SMU1 is a WD40 repeat-containing protein, and the target here is a fungal version (from Fungi incertae sedis), possibly just one domain of it. The site combines the exposed edge of a β-strand with a neighboring, largely hydrophobic surface of strands and loops.

The target sequence: MWDLKTGELLRTFAGHTRGLACVQFDGKTIVSGSSDQLIKVWEADSGQCIQTLRGHKDLVRTLHFTGGRRAVSGSYDQTIKVWDIVSGECTLDLKDVHTSWVFDVQFDTSRIVSTSQDQKIVIWDFSKELHVSDID

The starting design, a 69-residue minibinder: MSELYKREKVGDYTIEVYRKRDKNGNPIIEIIVTSKSGLKIILEFANADDDSKRVVLRAIVRYYKRKSQ

Backbone model:
Amino acid sequence: MWDLKTGELLRTFAGHTRGLACVQFDGKTIVSGSSDQLIKVWEADSGQCIQTLRGHKDLVRTLHFTGGRRAVSGSYDQTIKVWDIVSGECTLDLKDVHTSWVFDVQFDTSRIVSTSQDQKIVIWDFSKELHVSDID
Amino acid sequence: MSELYKREKVGDYTIEVYRKRDKNGNPIIEIIVTSKSGLKIILEFANADDDSKRVVLRAIVRYYKRKSQ
Repeated sequence: MWDLKTGELLRTFAGHTRGLACVQFDGKTIVSGSSDQLIKVWEADSGQCIQTLRGHKDLVRTLHFTGGRRAVSGSYDQTIKVWDIVSGECTLDLKDVHTSWVFDVQFDTSRIVSTSQDQKIVIWDFSKELHVSDID
Repeated sequence: MSELYKREKVGDYTIEVYRKRDKNGNPIIEIIVTSKSGLKIILEFANADDDSKRVVLRAIVRYYKRKSQ
């Protein structure tokens, strides 16, 4: 906050080597996907890159991020990946869902919905995969 | 030199998107968010080509639409 008198705060988000194909912003955290095959997580207040999420093999076309720990990405590599943006881990990798470029993904607590160049809309419902053996 | 791409009002905020280049000619997308009180937040995305301007604007507008509810 070095320029509080004017009310201006400049933040620079540098690190991607190619253009951005998707961006999500929750007010504190920016999540970006790029033609450079990377997803980057930034602290909006500082411009600091706090994670680089690697694993996609082509352009990261779409992201869904609503402010929690999870982001979901879809790529021209035909996969959908779920990430823990705090640890940087890919926690779910959906490789056989689409046969072409993934255009859009969204998620909620139990489902991922995706669309693709393959002309399919796919719903991955993982609520039935939950097993709670002990209640904390 | 900067070039205004779009100006949008969202509630009490004004969001402006500029196309710029750094001294080496690399493309920059700059977003300026001005609040009702005149507070400005300036966000610059390095190596952000012309196609980047739409995705950045959409993310920022979406956030400020929710904030204005």

All structures here are computed rather than measured, so every effect on binding is a prediction.

The binder starts with its fourth strand lying alongside the target's, where K40, I42, E44 and A46 make backbone hydrogen bonds to the stretch from target G7 to F13. From that strand, F45 reaches over to target F13, L20 and I30. The binder's helix covers the adjoining surface, with S52, V55, A59, I60 and Y63 following the target from L20 to G27. Each mutant is made from the parent sequence, meaning the best design so far, and is compared with it.

E44L, in the binder's pairing strand, is predicted to destabilize the complex. The glutamate lies across target L10 and T12 while its backbone bonds to R11 and F13. With leucine, the model cannot place the binder reliably. Leucine has the same backbone groups to offer, so the position may simply prefer a side chain with a polar tip.

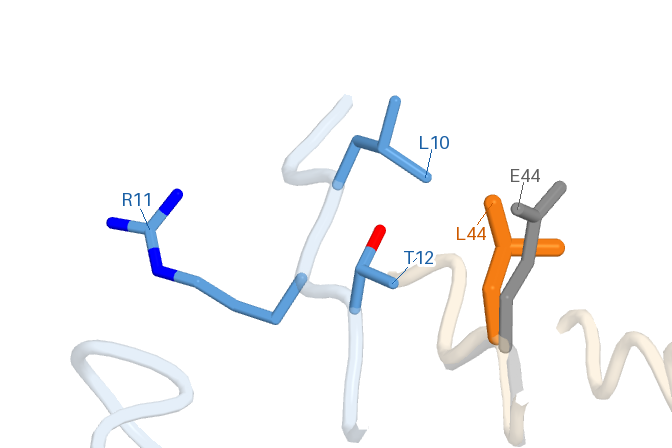
E44L near target L10, R11 and T12, with the old side chain in gray, the new one in orange and target residues in blue. In every panel, a dashed line is a polar contact in that particular model; a bond that most other predictions lack is treated as absent in the text.

F45Y+S52A+Y63T is far less likely to bind, by the model. It adds a hydroxyl to the ring facing target F13, L20 and I30, removes one from the serine that bonds to the backbone of target L20, and takes away the ring covering target F25, D26 and G27. No dependable binding arrangement emerges, and this mutant cannot tell us which swap is responsible.

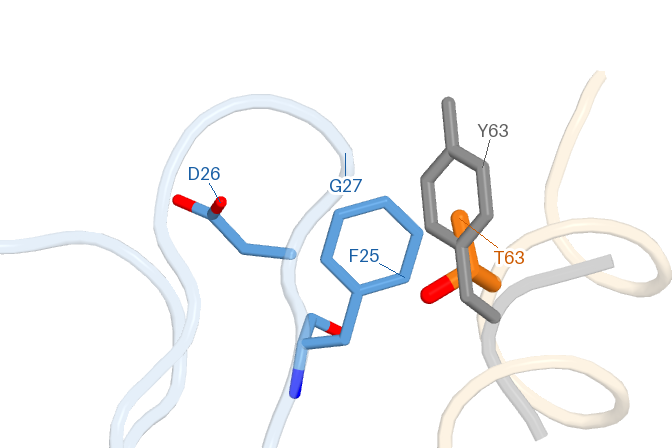
Y63T, laid onto the earlier design's pose, beside target F25, D26 and G27.

In the helix, I60F is predicted to stabilize the complex greatly. Isoleucine and phenylalanine both rest against target F25, but a broad aromatic ring probably fills the space next to another ring more completely. Farther away, binder A48 comes into contact with target L20, hinting that the whole binder settles a little differently. I60F joins the parent sequence.

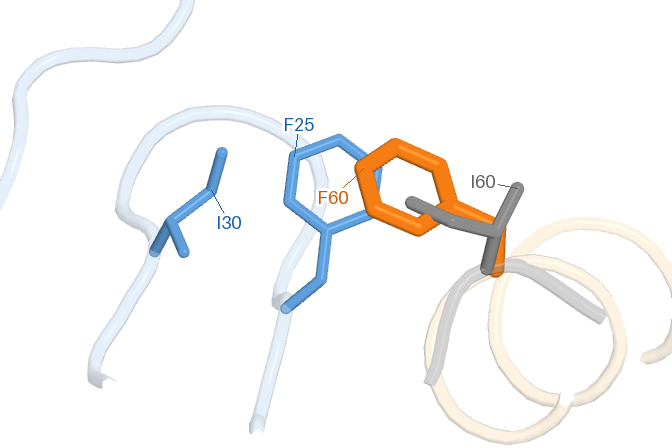
I60F with target F25 and I30.

The swap S52V is predicted to be severely damaging. This serine, early in the helix, sits against target L20 and hydrogen bonds to its backbone. Valine is branched and has no hydroxyl, and the mutant finds no convincing position on the target. The likely lesson is that this spot needs something both small and polar.

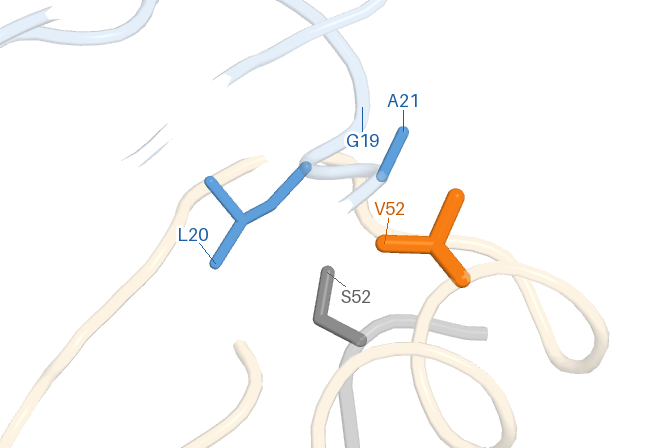
S52V next to target G19, L20 and A21.

With V56F+R62Q+Y63I, the prediction is a much less stable complex. In the parent, V56 only grazes target L20 and V23, R62 only grazes Q24, and Y63 lies over F25 through G27. A ring at 56 might crowd the interface, or isoleucine might be a poor substitute for the flat tyrosine, but there is no trustworthy structure of the mutant complex to check against.

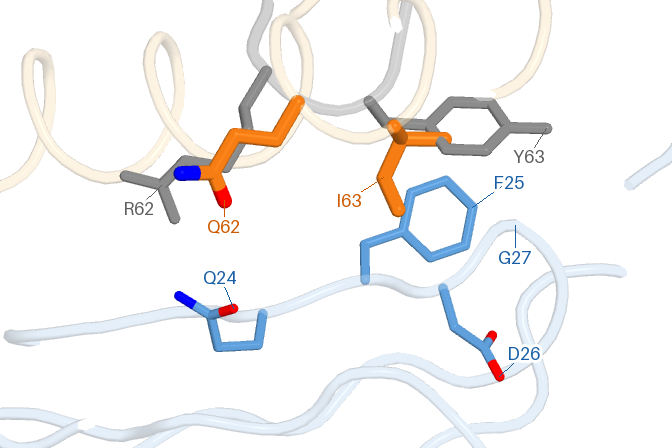
Y63I and R62Q along target Q24, F25, D26 and G27.

I41M is predicted to be tolerated, with no clear gain or loss. Either side chain reaches from the binder's strand to target W2, whose large ring seems content with a branched or a flexible hydrophobic partner. The parent keeps isoleucine.

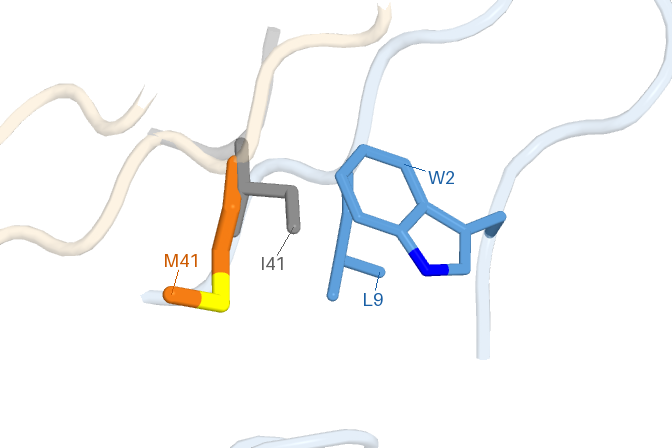
I41M near target W2 and L9.

On its own, F45Y makes the design far less likely to bind in the model. The phenylalanine nestles among target F13, L20 and I30, and with tyrosine the binder no longer docks convincingly. The added hydroxyl presumably lacks room or a hydrogen-bonding partner in this greasy pocket. This swap could have been enough to sink the earlier triple mutant that contained it, although that one had a different parent.

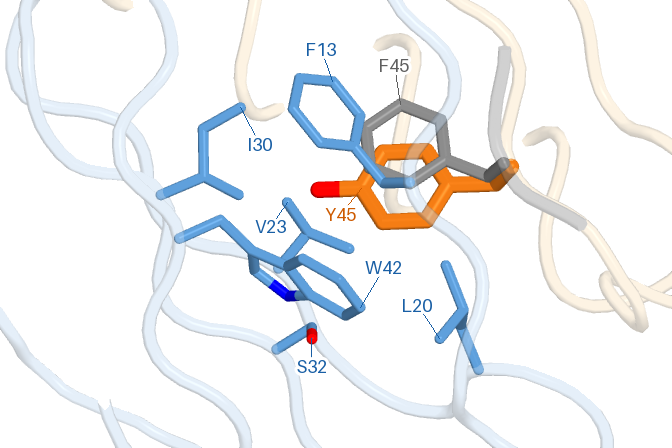
F45Y among target F13, L20, V23, I30, S32 and W42.

L39A+F45V+A48Q is predicted to be damaging. Binder L39 lies along target L4 through G7, and alanine falls short of G7. Valine at 45 merely brushes target F13 and L20, while binder L43 loses its contact with target R11 and binder N47 its bond to target H16. There are gains too: Q48 hydrogen bonds to the backbone of target R18 and L20, and binder S37 to that of K5. New polar contacts may not repay an underfilled pocket, though the swaps cannot be judged separately.

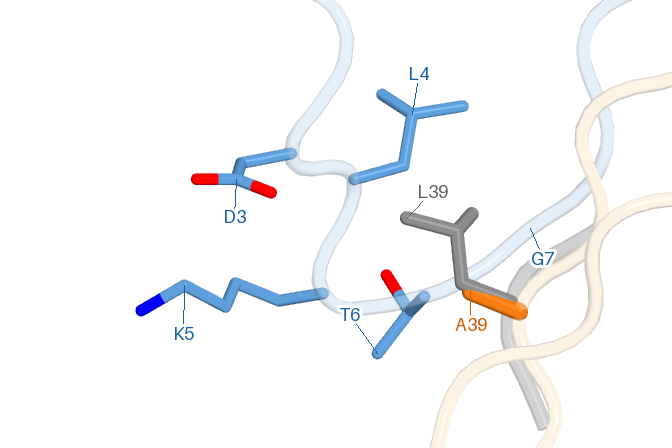
L39A beside the target segment from D3 to G7.

At the end of the pairing strand, A46N lowers the modeled likelihood of binding. Asparagine keeps alanine's backbone bond to target F13 and its contact with A14, but nearby binder A48 lets go of target L20. The larger residue may nudge the following loop out of place.

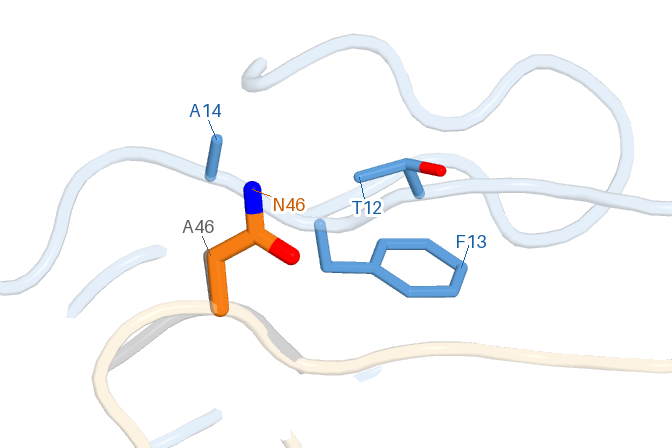
A46N with target T12, F13 and A14.

N47D+D49E+F60I is predicted to destabilize the complex sharply, leaving the binder's placement uncertain. N47 hydrogen bonds to the backbone of target H16, and an aspartate side chain cannot donate a hydrogen bond as asparagine can. D49 has only a glancing contact with target G19 and L20. Undoing I60F against target F25 probably accounts for some of the loss, so the cost of the two loop swaps is unknown.

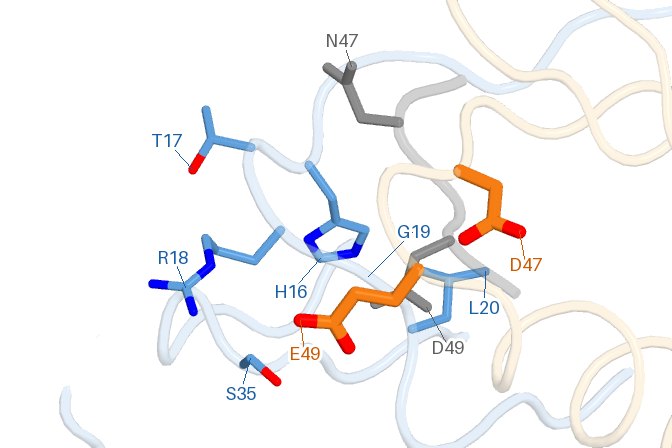
N47D and D49E by the target loop from H16 to L20.

I42M leaves predicted binding about where it is. The backbone bonds to target L9 and R11 survive, as does the contact with L10, while both this residue and binder K40 ease away from target E8. The strand pairing seems to matter more here than the exact shape of the side chain. The swap is not carried forward.

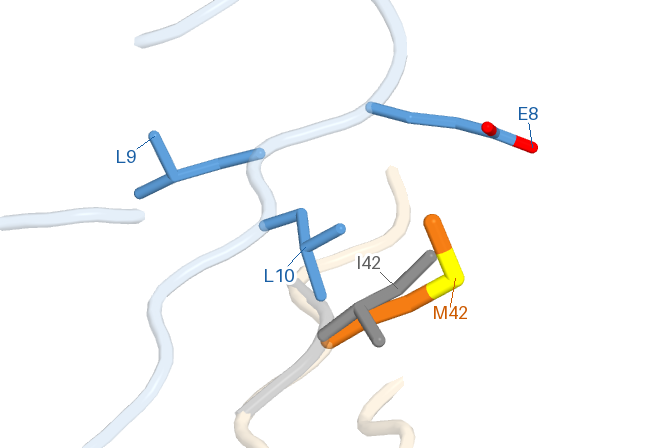
I42M alongside target E8, L9 and L10.

The D51F mutant is less likely to bind, by the model. Old and new residues alike hardly reach target L20, so the contacts do not explain the result. One possibility is that aspartate helps stabilize the start of the helix, whereas phenylalanine adds a hydrophobic ring with little to cover.

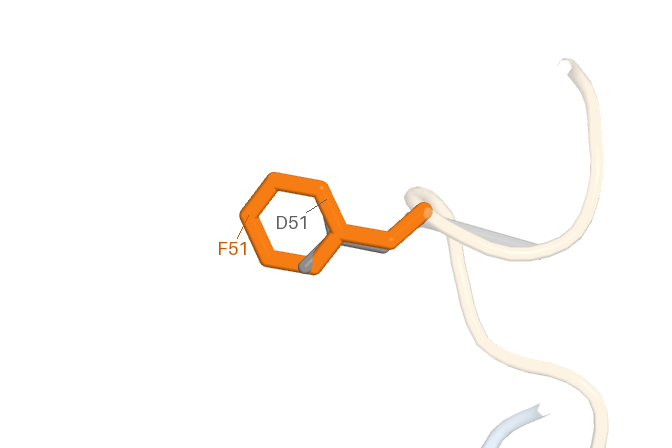
D51F on the binder, with no target residue close enough to be drawn.

L39I+E44M+Y63F is predicted to destabilize the complex. Isoleucine at 39 keeps only L4 of the target segment that leucine covers, and methionine at 44 retains the backbone pairing and target T12 but loses L10. Phenylalanine at 63 touches the same residues as tyrosine. Thinner packing along the strand is a plausible cause, though no swap is isolated.

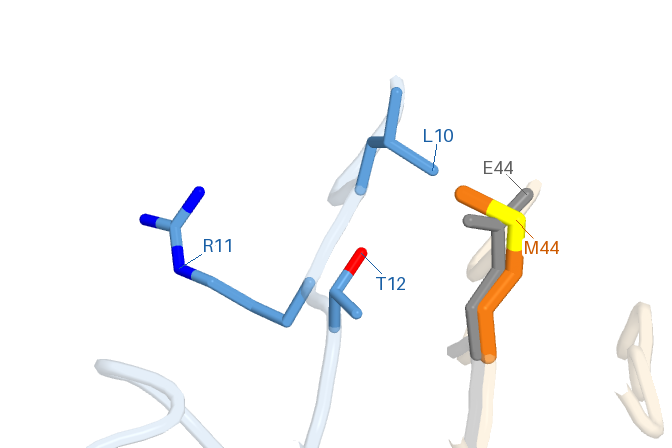
E44M across from target L10, R11 and T12.

For R62S, the predicted effect is neutral. The arginine only skims target Q24, and serine makes no lasting contact, while binder R66 picks up a hydrogen bond to the backbone of target F25. Position 62 appears to contribute little, and the parent stays as it is.

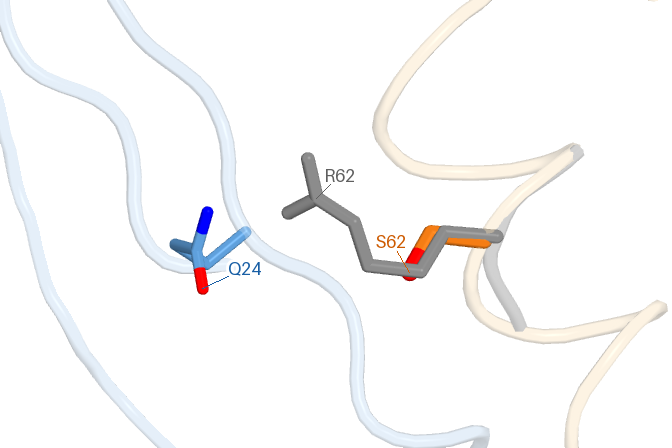
R62S near target Q24.

L39E+I41M+S52D is predicted to be highly damaging. Glutamate at 39 gives up nearly all of leucine's packing and brings a negative charge into the neighborhood of target D3. M41, tolerated alone, touches target W2 and L9. D52 still bonds to the backbone of target L20, but binder V55 loses its contact with that leucine. Suspicion falls on one or both of the new acidic residues; at 52, a hydrogen bond may not cover the cost of tucking a charge against the target.

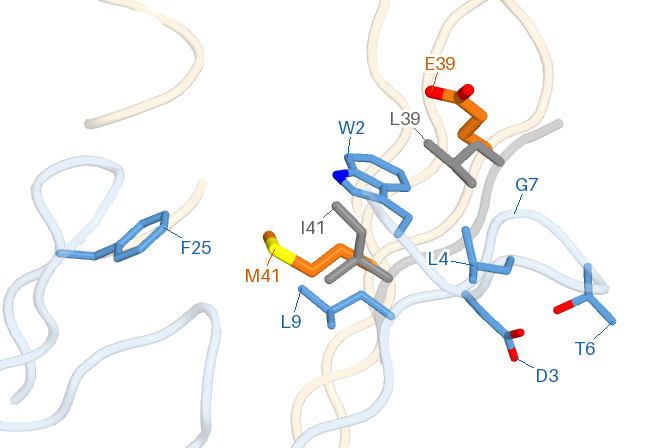
L39E and I41M with target W2, D3, L4, G7 and L9 among the residues drawn.

V55D gives a complex that is predicted to be less stable. Valine spans target L20 through V23, whereas aspartate keeps only C22 and forms a salt bridge with target R61. Binder F45, N47 and D49 find new contacts, but S52 loses its hydrogen bond to target L20. The salt bridge apparently cannot make up for that bond and the lost hydrophobic packing.

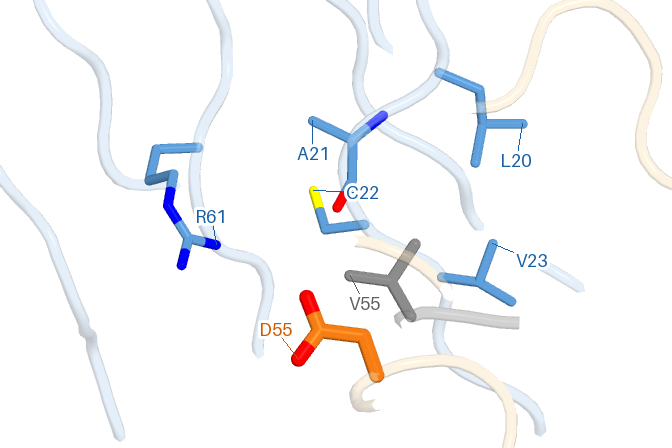
V55D with target L20, A21, C22, V23 and R61.

L39K is predicted to be advantageous. Leucine's packing along target L4 through G7 is traded for a salt bridge to target D3, and binder K40 loses its backbone bond to target G7 and its contact with E8. At this end of the interface, where a charge can probably stay partly in water, pairing opposite charges seems to be worth more than the packing it replaces. The parent sequence now carries L39K and I60F.

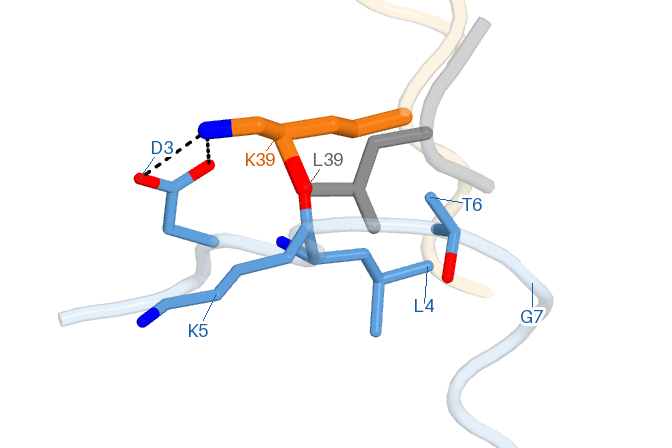
L39K beside target D3, L4, K5, T6 and G7.

I41D+L43F+E44R is more likely to bind, by the model. Position 41 leaves target W2 to form a salt bridge with target R11. F43 also gives up W2 but stays against R11 and F13, both good partners for an aromatic ring. R44 preserves the glutamate's backbone bonds and its contacts with target L10 and T12, which fits a preference for a long side chain with a polar tip. The credit cannot be divided, and all three swaps enter the parent sequence.

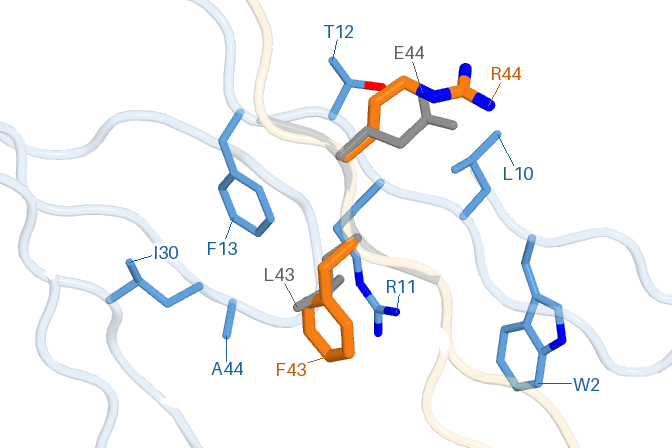
E44R and L43F with target residues including W2, L10, R11, T12 and F13.

K40D is predicted to be tolerated, leaving binding essentially unchanged. Lysine lies against target E8, and aspartate puts a like charge close to it, yet the backbone bond to target L9 holds. Water may screen the repulsion. The parent keeps its lysine.

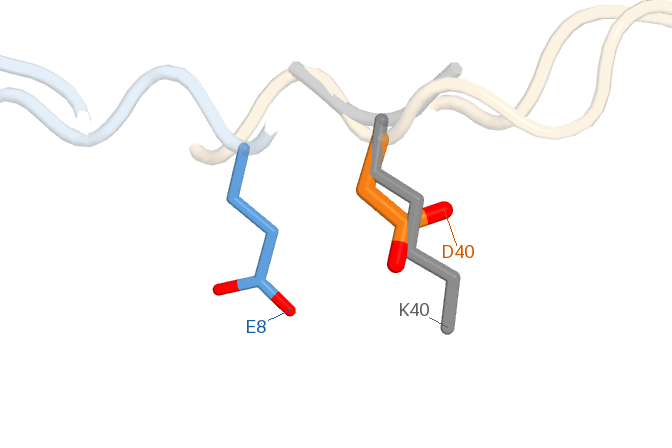
K40D next to target E8.

The best design overall is L39K+I41D+L43F+E44R+I60F. It has a confidently modeled interface and is predicted to be far more likely to bind than the starting design.

Its sequence: MSELYKREKVGDYTIEVYRKRDKNGNPIIEIIVTSKSGKKDIFRFANADDDSKRVVLRAFVRYYKRKSQ

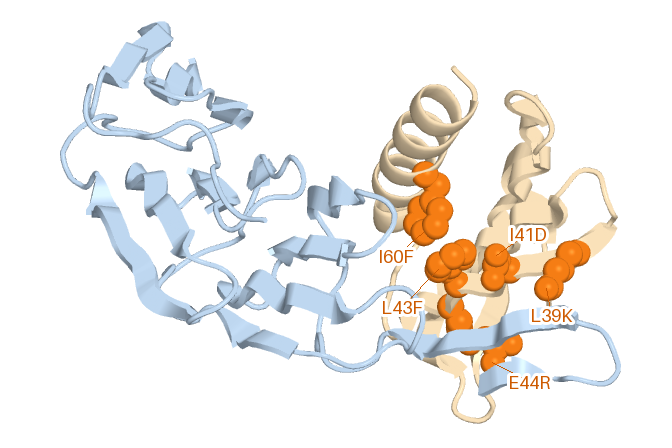
The whole final complex, with the target in pale blue, the binder in pale orange and the side chains that differ from the start as orange spheres.

Against this target, the predictions favor a binder strand that pairs with target L9, R11 and F13 through the backbone of positions 40, 42, 44 and 46. There is some freedom at 40 and 42, while 44 does best long and polar and 46 does better small. Lysine is favored at 39, although its salt bridge to target D3 is not among the final design's main contacts. Aspartate at 41 facing target R11, phenylalanine at 43 and arginine at 44 are favored as a set.

Beside the strand, the predictions favor close hydrophobic packing: phenylalanine at 45 among target F13, L20 and I30, valine at 55 over L20 to C22, and phenylalanine at 60 against F25. A small, polar serine suits 52, where it bonds to the target backbone. Binder N47 and Y63 are sensible to keep, though they are only tested alongside other swaps. The things to avoid are a hydroxyl on the ring at 45, valine at 52, a negative charge at 55, and hydrophobic replacements such as leucine at 44 or phenylalanine at 51.